The target was a GCN5-related N-acetyltransferase from Treponema.

Target sequence: MEIIRKATKYDINAIMNIEKEAFSEGIKENKDVFLDRIESFSDGFFILEDKNKAIGYFSSELWNSVPQKGDSCFSLNHSALKNHKKEGTILYISSIAILNEYKGTGLGYRFFYKSVEKIMKSFPQIKEIVLLVNEIWIPALHIYKKCGFIEYGRIQNFFSSAGIKTDGILMRKSVDL

Starting minibinder sequence: MDEEEEKERVEEELKAVIREVREKFPGVDDERELRKGLKDFLSEIAEKNDNELFRKKLAELIKLISSR

Folding the sequences together gives this model.
């Protein structure tokens, strides 16, 4: 039913439509950011399809080491062209989104899990996976905990939307054979 | 009540809501049930507090929570 395929630059309009629906103003990221991610690490950028419709996306990049929590590598809209290291051992999952009408069915968990599996198969040098998540995105936090991620840090007031500030939760998972 | 004091109290109440949301739902495995439970819980909070500024900010928080 669901199909996970690599994104190309020709998916950009679908990605931006998903981004607009999935994230509120002040948190959503710019078109050039997604084009940079596709160019930098196409093997870590996926489209989720249902019946030939793009309904979700997954983006990531590789790092040589985990930056300190104040580092611009965690910033919204950071450039993957500058940050991605093709021989990196850290997988940073920069964004994942699914259209609202497809939420609540376990599809988000399967998309996340299978996307990470695809990357890990192609890049066996990856030793750790890192992500940053809004403290109030409870379903996402649940998915990450179910996948074995643990919280290791917090960036106070990282997100701001509609005058409400929330923390960013840093989570990681060690990859053992 | 002083406007600045009201804003500070409302902000503290919103932070308490965020903490409660994070504490109440950790064991819910089914995503649809989790999302419904969140919506119902936040609606209950909105009904119990008559403060106009709080209700406006809570509505924005609900939109933000639902964005993911």
């Amino acid at each position: 039913m669901e199909i996970i395929r690599k994104a190309t630059k020709y998916d950009i309009n679908a990605i931006m439509n998903i981004e607009k629906e999935a994230f509120s103003e002040g948190i959503k990221e710019n078109k050039d950011v997604f084009l940079d991610r596709i160019e930098s690490f196409s093997d870590g950028f996926f489209i989720l399809e249902d019946k030939n419709k793009a309904i979700g996306y997954f983006s990531s990049e590789l790092w040589n080491s985990v930056p300190q929590k104040g580092d611009s590598c965690f910033s919204l809209n950071h450039s993957a062209l500058k940050n991605h290291k093709k021989e990196g051992t850290i997988l940073y999952i920069s964004s994942i989104a699914i259209l609202n009408e497809y939420k609540g069915t376990g599809l988000g968990y399967r998309f996340f899990y299978k996307s990470v599996e695809k990357i890990m198969k192609s890049f066996p040098q990856i030793k750790e996976i890192v992500l940053l998540v809004n403290e109030i995105w409870i379903p996402a936090l649940h998915i990450y905990k179910k996948c074995g991620f643990i919280e290791y840090g917090r960036i106070q007031n990282f997100f701001s939307s509609a005058g409400i500030k929330t923390d960013g939760i840093l989570m990681r998972k060690s990859v053992d054979l | 009540m002083d406007e600045e004091e009201e804003k500070e109290r409302v902000e503290e109440e919103l932070k308490a809501v965020i903490r409660e949301v994070r504490e109440k739902f950790p064991g819910v495995d089914d995503e649809r049930e989790l999302r419904k439970g969140l919506k119902d819980f936040l609606s209950e909070i909105a009904e119990k507090n008559d403060n106009e500024l709080f209700r406006k900010k809570l509505a924005e928080l609900i939109k933000l929570i639902s964005s993911r």

All structures and binding changes described here were computed predictions, not experimental observations.

In the R35K, L61M variant, predicted recognition of the target was poorer than for the starting design. The binder's R35, in helix 2, had packed against target K103 and P139, and its L61, in helix 3, against target I164. Both replacements only grazed the target. Weaker packing probably outweighed the salt bridges that binder K15 gained with target E135 and D167, and neither mutation was kept.

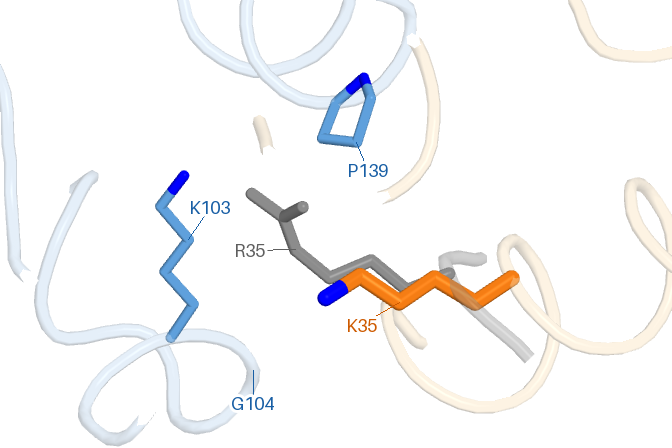
R35K near target K103, G104 and P139, with the old side chain gray, the new one orange and target residues blue. These views use one predicted model apiece and draw its polar contacts as dashes; the description keeps to bonds found in a majority of the models.

F25L, D29L, E31D and I65L together appeared detrimental to predicted binding. Binder F25 and D29, in the loop after helix 1, had brushed the target, E31 had hydrogen-bonded to the backbone of target G104, and I65 had rested on target I136. This design could not be placed on the target with confidence, so its contacts offered no explanation.

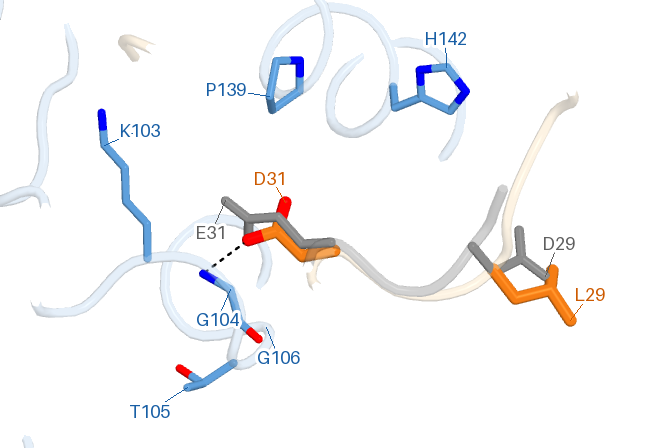
E31D and D29L near target K103, G104, P139 and H142.

Once E11Q, L34F, E44G and R68H were made, the binder was predicted to grip more tightly than the starting design. In helix 1, Q11 packed on target K165 and hydrogen-bonded to its backbone, where E11 had made no stable contact. At the binder's C-terminus, H68 kept the arginine's packing on target F23 and W137 but traded hydrogen bonds with I96 and K103 for ones with A22 and W137. F34 met the same target residues as L34, and position 44 stayed out of contact.

The new bonds may have helped, as may the loss of a like-charge approach between binder R35 and target K103, but no mutation could be credited alone. All four were carried forward.

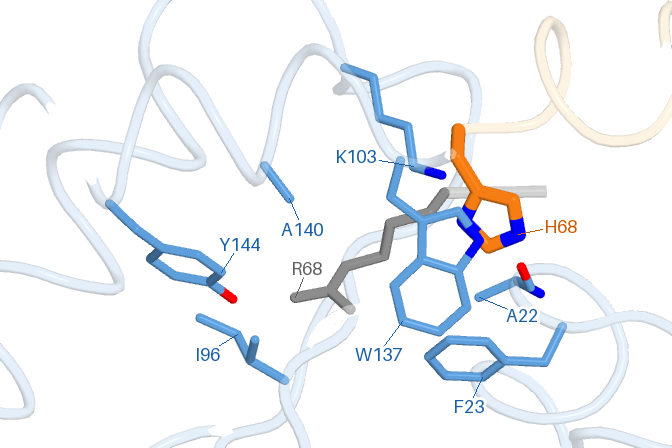
R68H near target A22, F23, I96, K103 and W137.

When R22H and F34L were applied, predicted binding went up relative to the best design so far. Binder R22, in helix 1, had formed a salt bridge with target E151 but also sat near the positive K145 and R154. The shorter, largely neutral histidine instead hydrogen-bonded to the backbone of target E135 and packed on I138. The restored L34 touched target H142 as well as I138 and P139, and binder L38 now reached I138 too. Less repulsion and fuller packing plausibly repaid the lost salt bridge, and this became the best design so far.

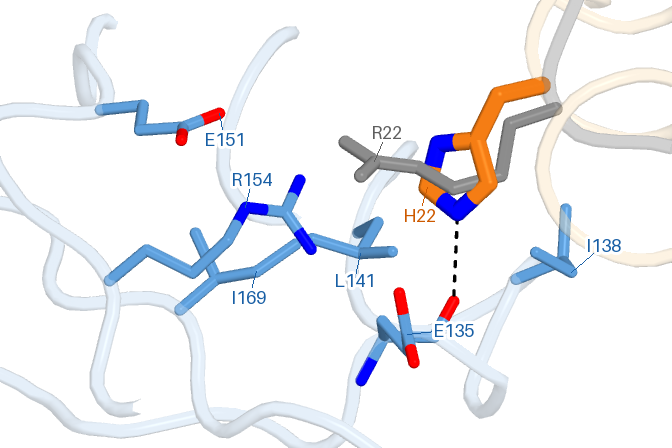
R22H near target E135, I138, E151 and R154.

Here is what K15N, I18Q, E60Y and L64S did to this binder: they sharply lowered its predicted affinity. N15 lost the lysine's salt bridges to target E135 and D167 and its hydrogen bond to N157, while Q18 no longer packed on target I136. In helix 3, Y60 moved from target A162 onto I136 and I164, and S64 gained a hydrogen bond to the I136 backbone but left S161. These new contacts seemingly could not make up for removing a well-paired charge and two hydrophobic side chains.

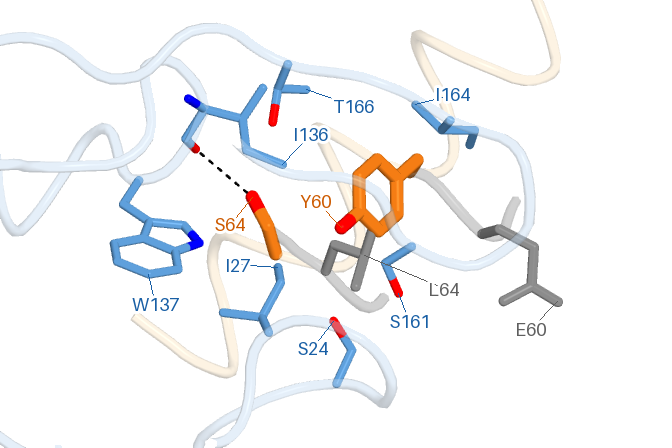
E60Y and L64S near target I136, W137, S161 and I164.

Next to the best design so far, the L14E, F25L, L34F, E60Q variant was predicted to bind far worse. Binder L14 had packed on target I164, a nonpolar partner poorly suited to glutamate, and E14 hardly reached it. Position 25 lost its backbone hydrogen bond to target H142, and F34 also lost touch with that residue. Q60 only skimmed target A162 and I164. With contacts thinning at all four positions, the blame could not be divided.

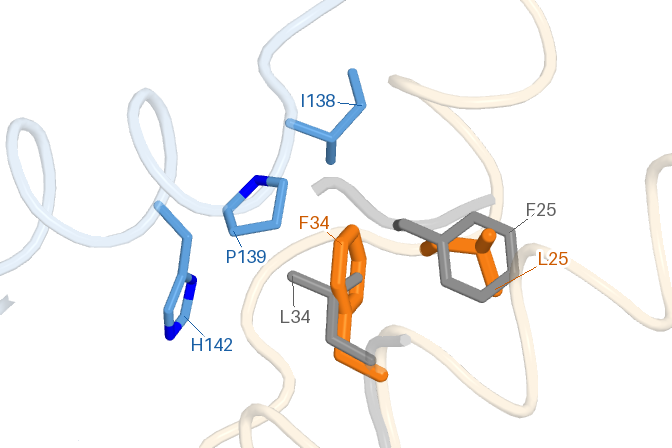
L34F and F25L near target I138, P139 and H142.

In the Q11N, H22Q, G27D, E60I variant, predicted recognition was much poorer. Asparagine is one carbon shorter than glutamine, which may be why N11 lost hold of target K165. Q22 kept the hydrogen bond to the target's E135 backbone but not the histidine's packing on I138. D27 lost the glycine's faint contact with target H142, and nearby binder F25 lost its bond to that residue. I60 added packing on target I164 without rescuing the design.

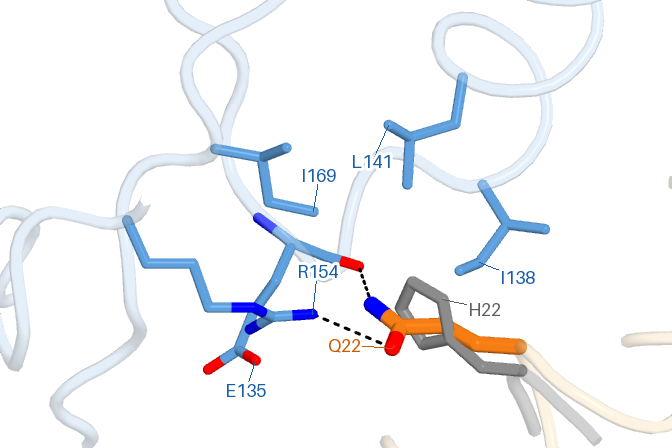
H22Q near target E135, I138 and L141.

S67I with H68W appeared detrimental to predicted binding. I67 exchanged the serine's backbone hydrogen bond to target K103 for packing on F23 and W137, the histidine's former partners. W68 lay elsewhere, against target I96, G108, F112, A140 and I143, with a hydrogen bond to Y144. Such extensive packing did not explain the decline, although giving up the polar bonds of S67 and H68 may have contributed.

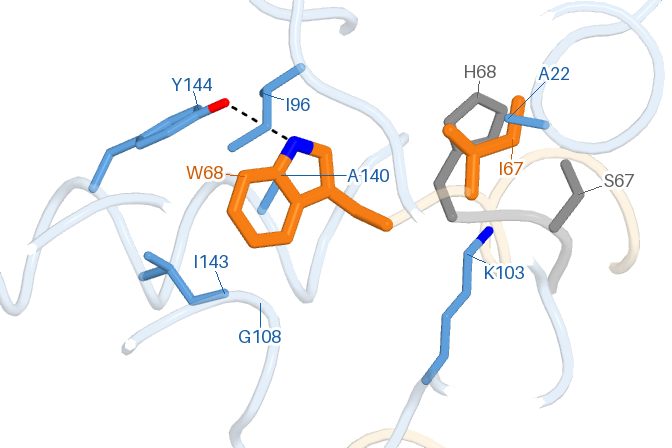
H68W and S67I near target I96, K103, A140, I143 and Y144.

Once L14I, H22Q, P26A and G27D were made, the binder was expected to grip more loosely than the best design so far. I14 scarcely met target I164, suggesting that leucine's shape mattered as well as its hydrophobicity. Q22 again kept its hydrogen bond but lost target I138. In the binder's loop, A26 and D27 shed light contacts with target K145 and H142, respectively.

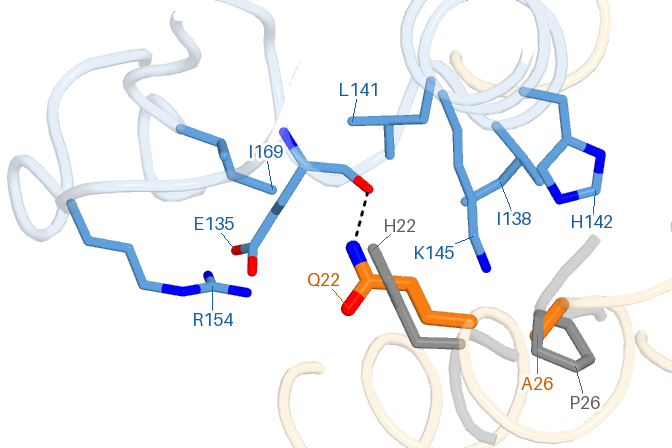
H22Q and P26A near target E135, I138, H142 and K145.

When F25A, L34A, K57M and L64S were applied, predicted binding went down steeply. A25 lost the backbone bond to target H142, and A34 lost all of the leucine's packing on I138, P139 and H142. S64 retained only glancing contact with target I136 and W137, while M57 traded a hydrogen bond to the A162 backbone for packing on I164. Shrinking three large hydrophobic side chains probably left the target's nonpolar surface poorly covered.

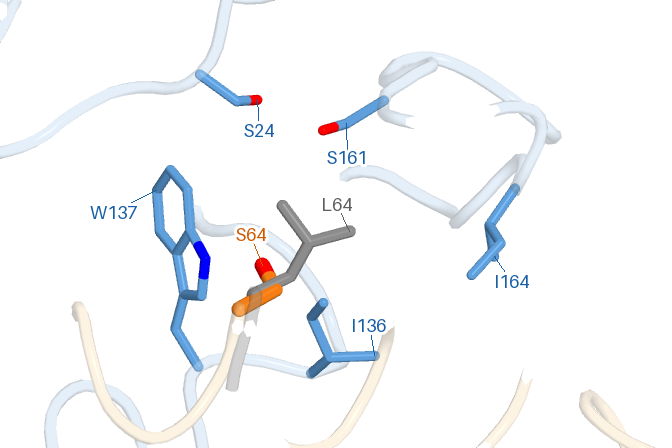
L64S near target I136, W137, S161 and I164.

K57R and I65T kept predicted affinity about unchanged. In helix 3, R57 hydrogen-bonded to the backbone of target G163 instead of A162 and packed on G163 and I164. The smaller, more polar T65 loosened the packing on target I136. Elsewhere, binder L38, L61 and L64 gained contacts while H68 lost its hydrogen bonds. Gains and losses may have cancelled, and the pair was not adopted.

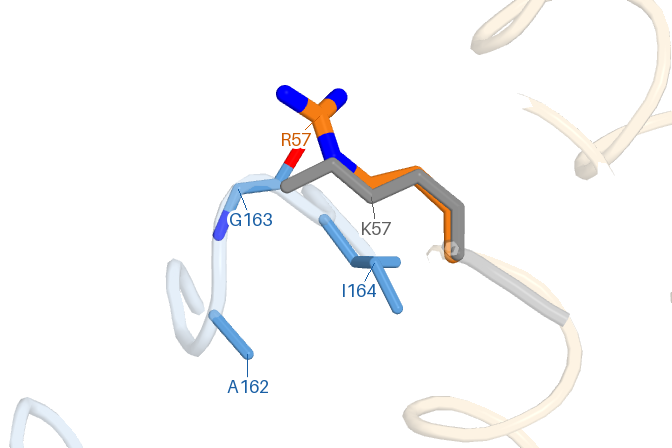
K57R near target A162, G163 and I164.

Next to the best design so far, the Q11E, F25I variant was modelled to bind worse. E11 lost both contacts with target K165, despite carrying the opposite charge. This fitted the idea that glutamine's amide donated a hydrogen bond to the backbone, which a charged glutamate cannot do. I25 lost the bond to target H142, as leucine and alanine had, hinting that phenylalanine helped position the binder's loop.

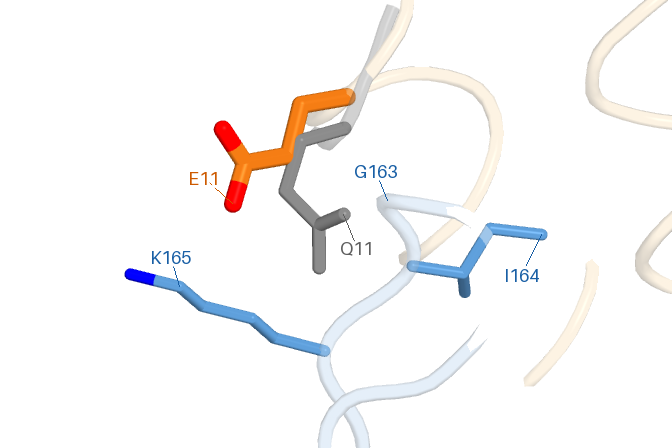
Q11E near target G163, I164 and K165.

In the I18N, H68D variant, predicted recognition was far poorer. Binder I18 had packed on target E135 and I136, and H68 on F23 and W137. Small polar or charged side chains would be expected to suit those sites less well, but no reliable bound structure emerged, so the cause remained uncertain.

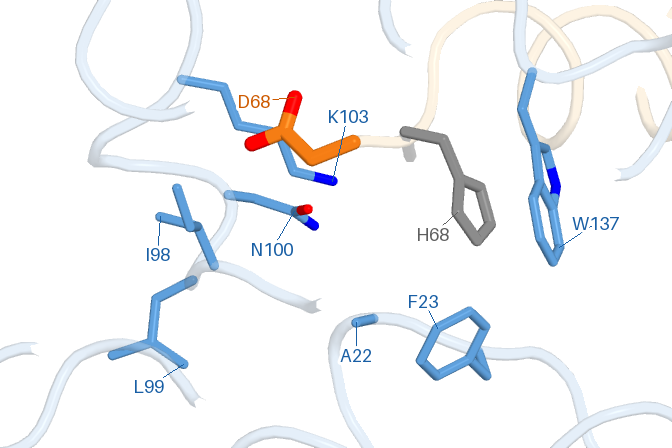
H68D laid onto the pose of the best design so far, near target A22, F23, K103 and W137.

K15A, E31D, L34I and L64H together appeared strongly detrimental to predicted binding. A15 lost the lysine's bonds to target E135, N157 and D167. D31 and I34, in helix 2, kept their predecessors' partners, while H64 stayed on target I136 and swapped S161 for S24. The missing salt bridges were a likely cause, though both designs lacking K15 had also replaced L64.

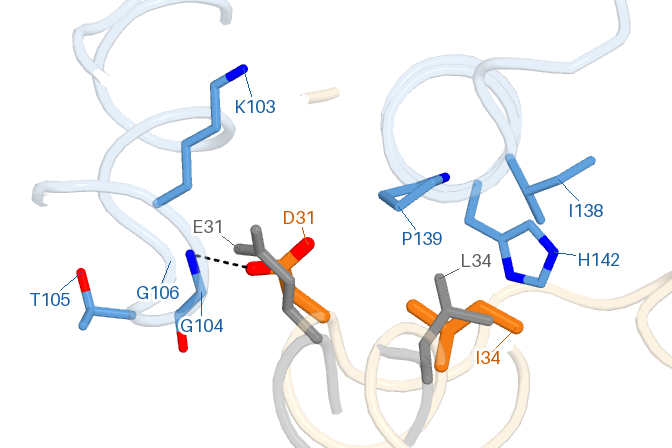
E31D and L34I near target G104, I138, P139 and H142.

Once G27D and E31D were made, the binder was predicted to grip more loosely than the best design so far. D27 brushed target H142 as glycine had, and D31 preserved the packing and hydrogen bond at target G104. The contacts did not explain the result; the binder's loop may have needed glycine's flexibility, or position 31 glutamate's reach.

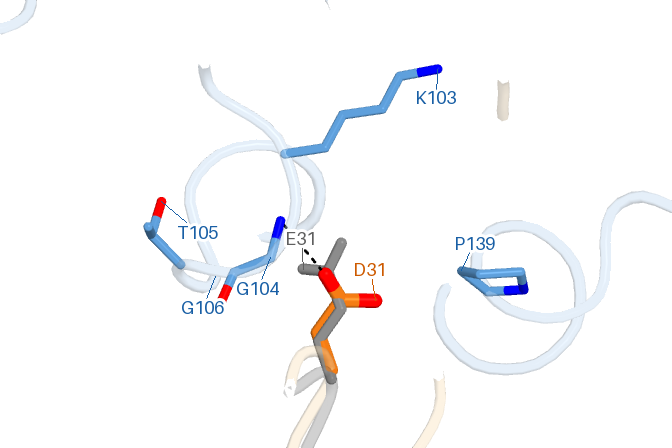
E31D near target K103, G104, T105 and P139.

When R35M and L61V were applied, predicted binding went down. M35 packed on target P139 just as arginine had. The shorter V61 met target I164 instead of I136, and binder H68 lost its hydrogen bond to target W137. Thinner coverage of I136 may have been responsible, but the two mutations were not tested separately.

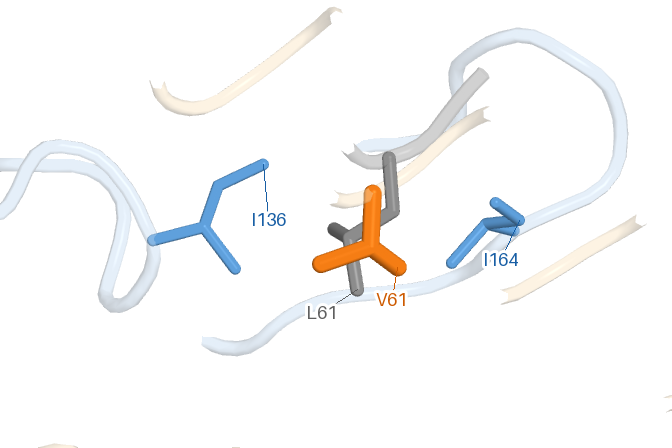
L61V near target I136 and I164.

The best design overall was therefore the one produced by R22H and F34L. It differed from the start by E11Q, R22H, E44G and R68H, had a confidently modelled interface, and was predicted to bind far better.

Final binder sequence: MDEEEEKERVQEELKAVIREVHEKFPGVDDERELRKGLKDFLSGIAEKNDNELFRKKLAELIKLISSH

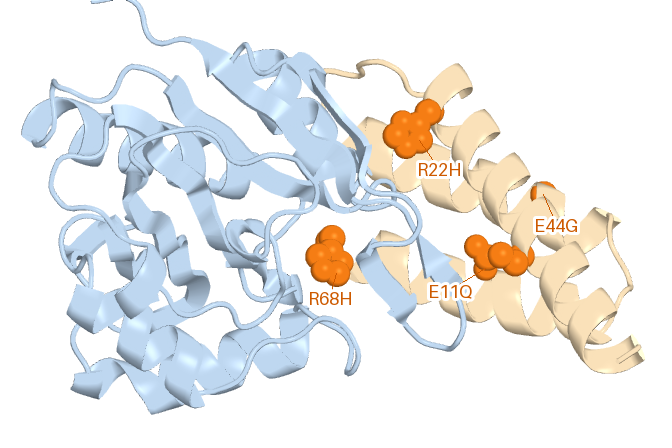
The final complex, with the target pale blue, the binder pale orange and side chains that differ from the start as orange spheres.

For this target, the predictions favored hydrophobic side chains over its nonpolar patches: binder I18, L61, L64 and I65 on target I136, binder V21, L34 and L38 around I138 and P139, and binder L14 on I164. Around these, they favored lysine at binder position 15 for target E135 and D167, glutamine at 11 for the K165 backbone, and E31 for the G104 backbone. Histidine could both pack and hydrogen-bond, at binder position 22 against target I138 and E135, and at 68 against F23 and W137. The binder's loop fared best with F25 and G27 beside target H142, whereas arginine at 57 and threonine at 65 were tolerated together.

The predictions argued against removing the charge at 15, shortening the side chain at 11, and placing small or polar residues at 14, 18, 34 or 64. A bulkier C-terminus was not favored either. Because mutations always came in groups, each of these preferences remained an inference.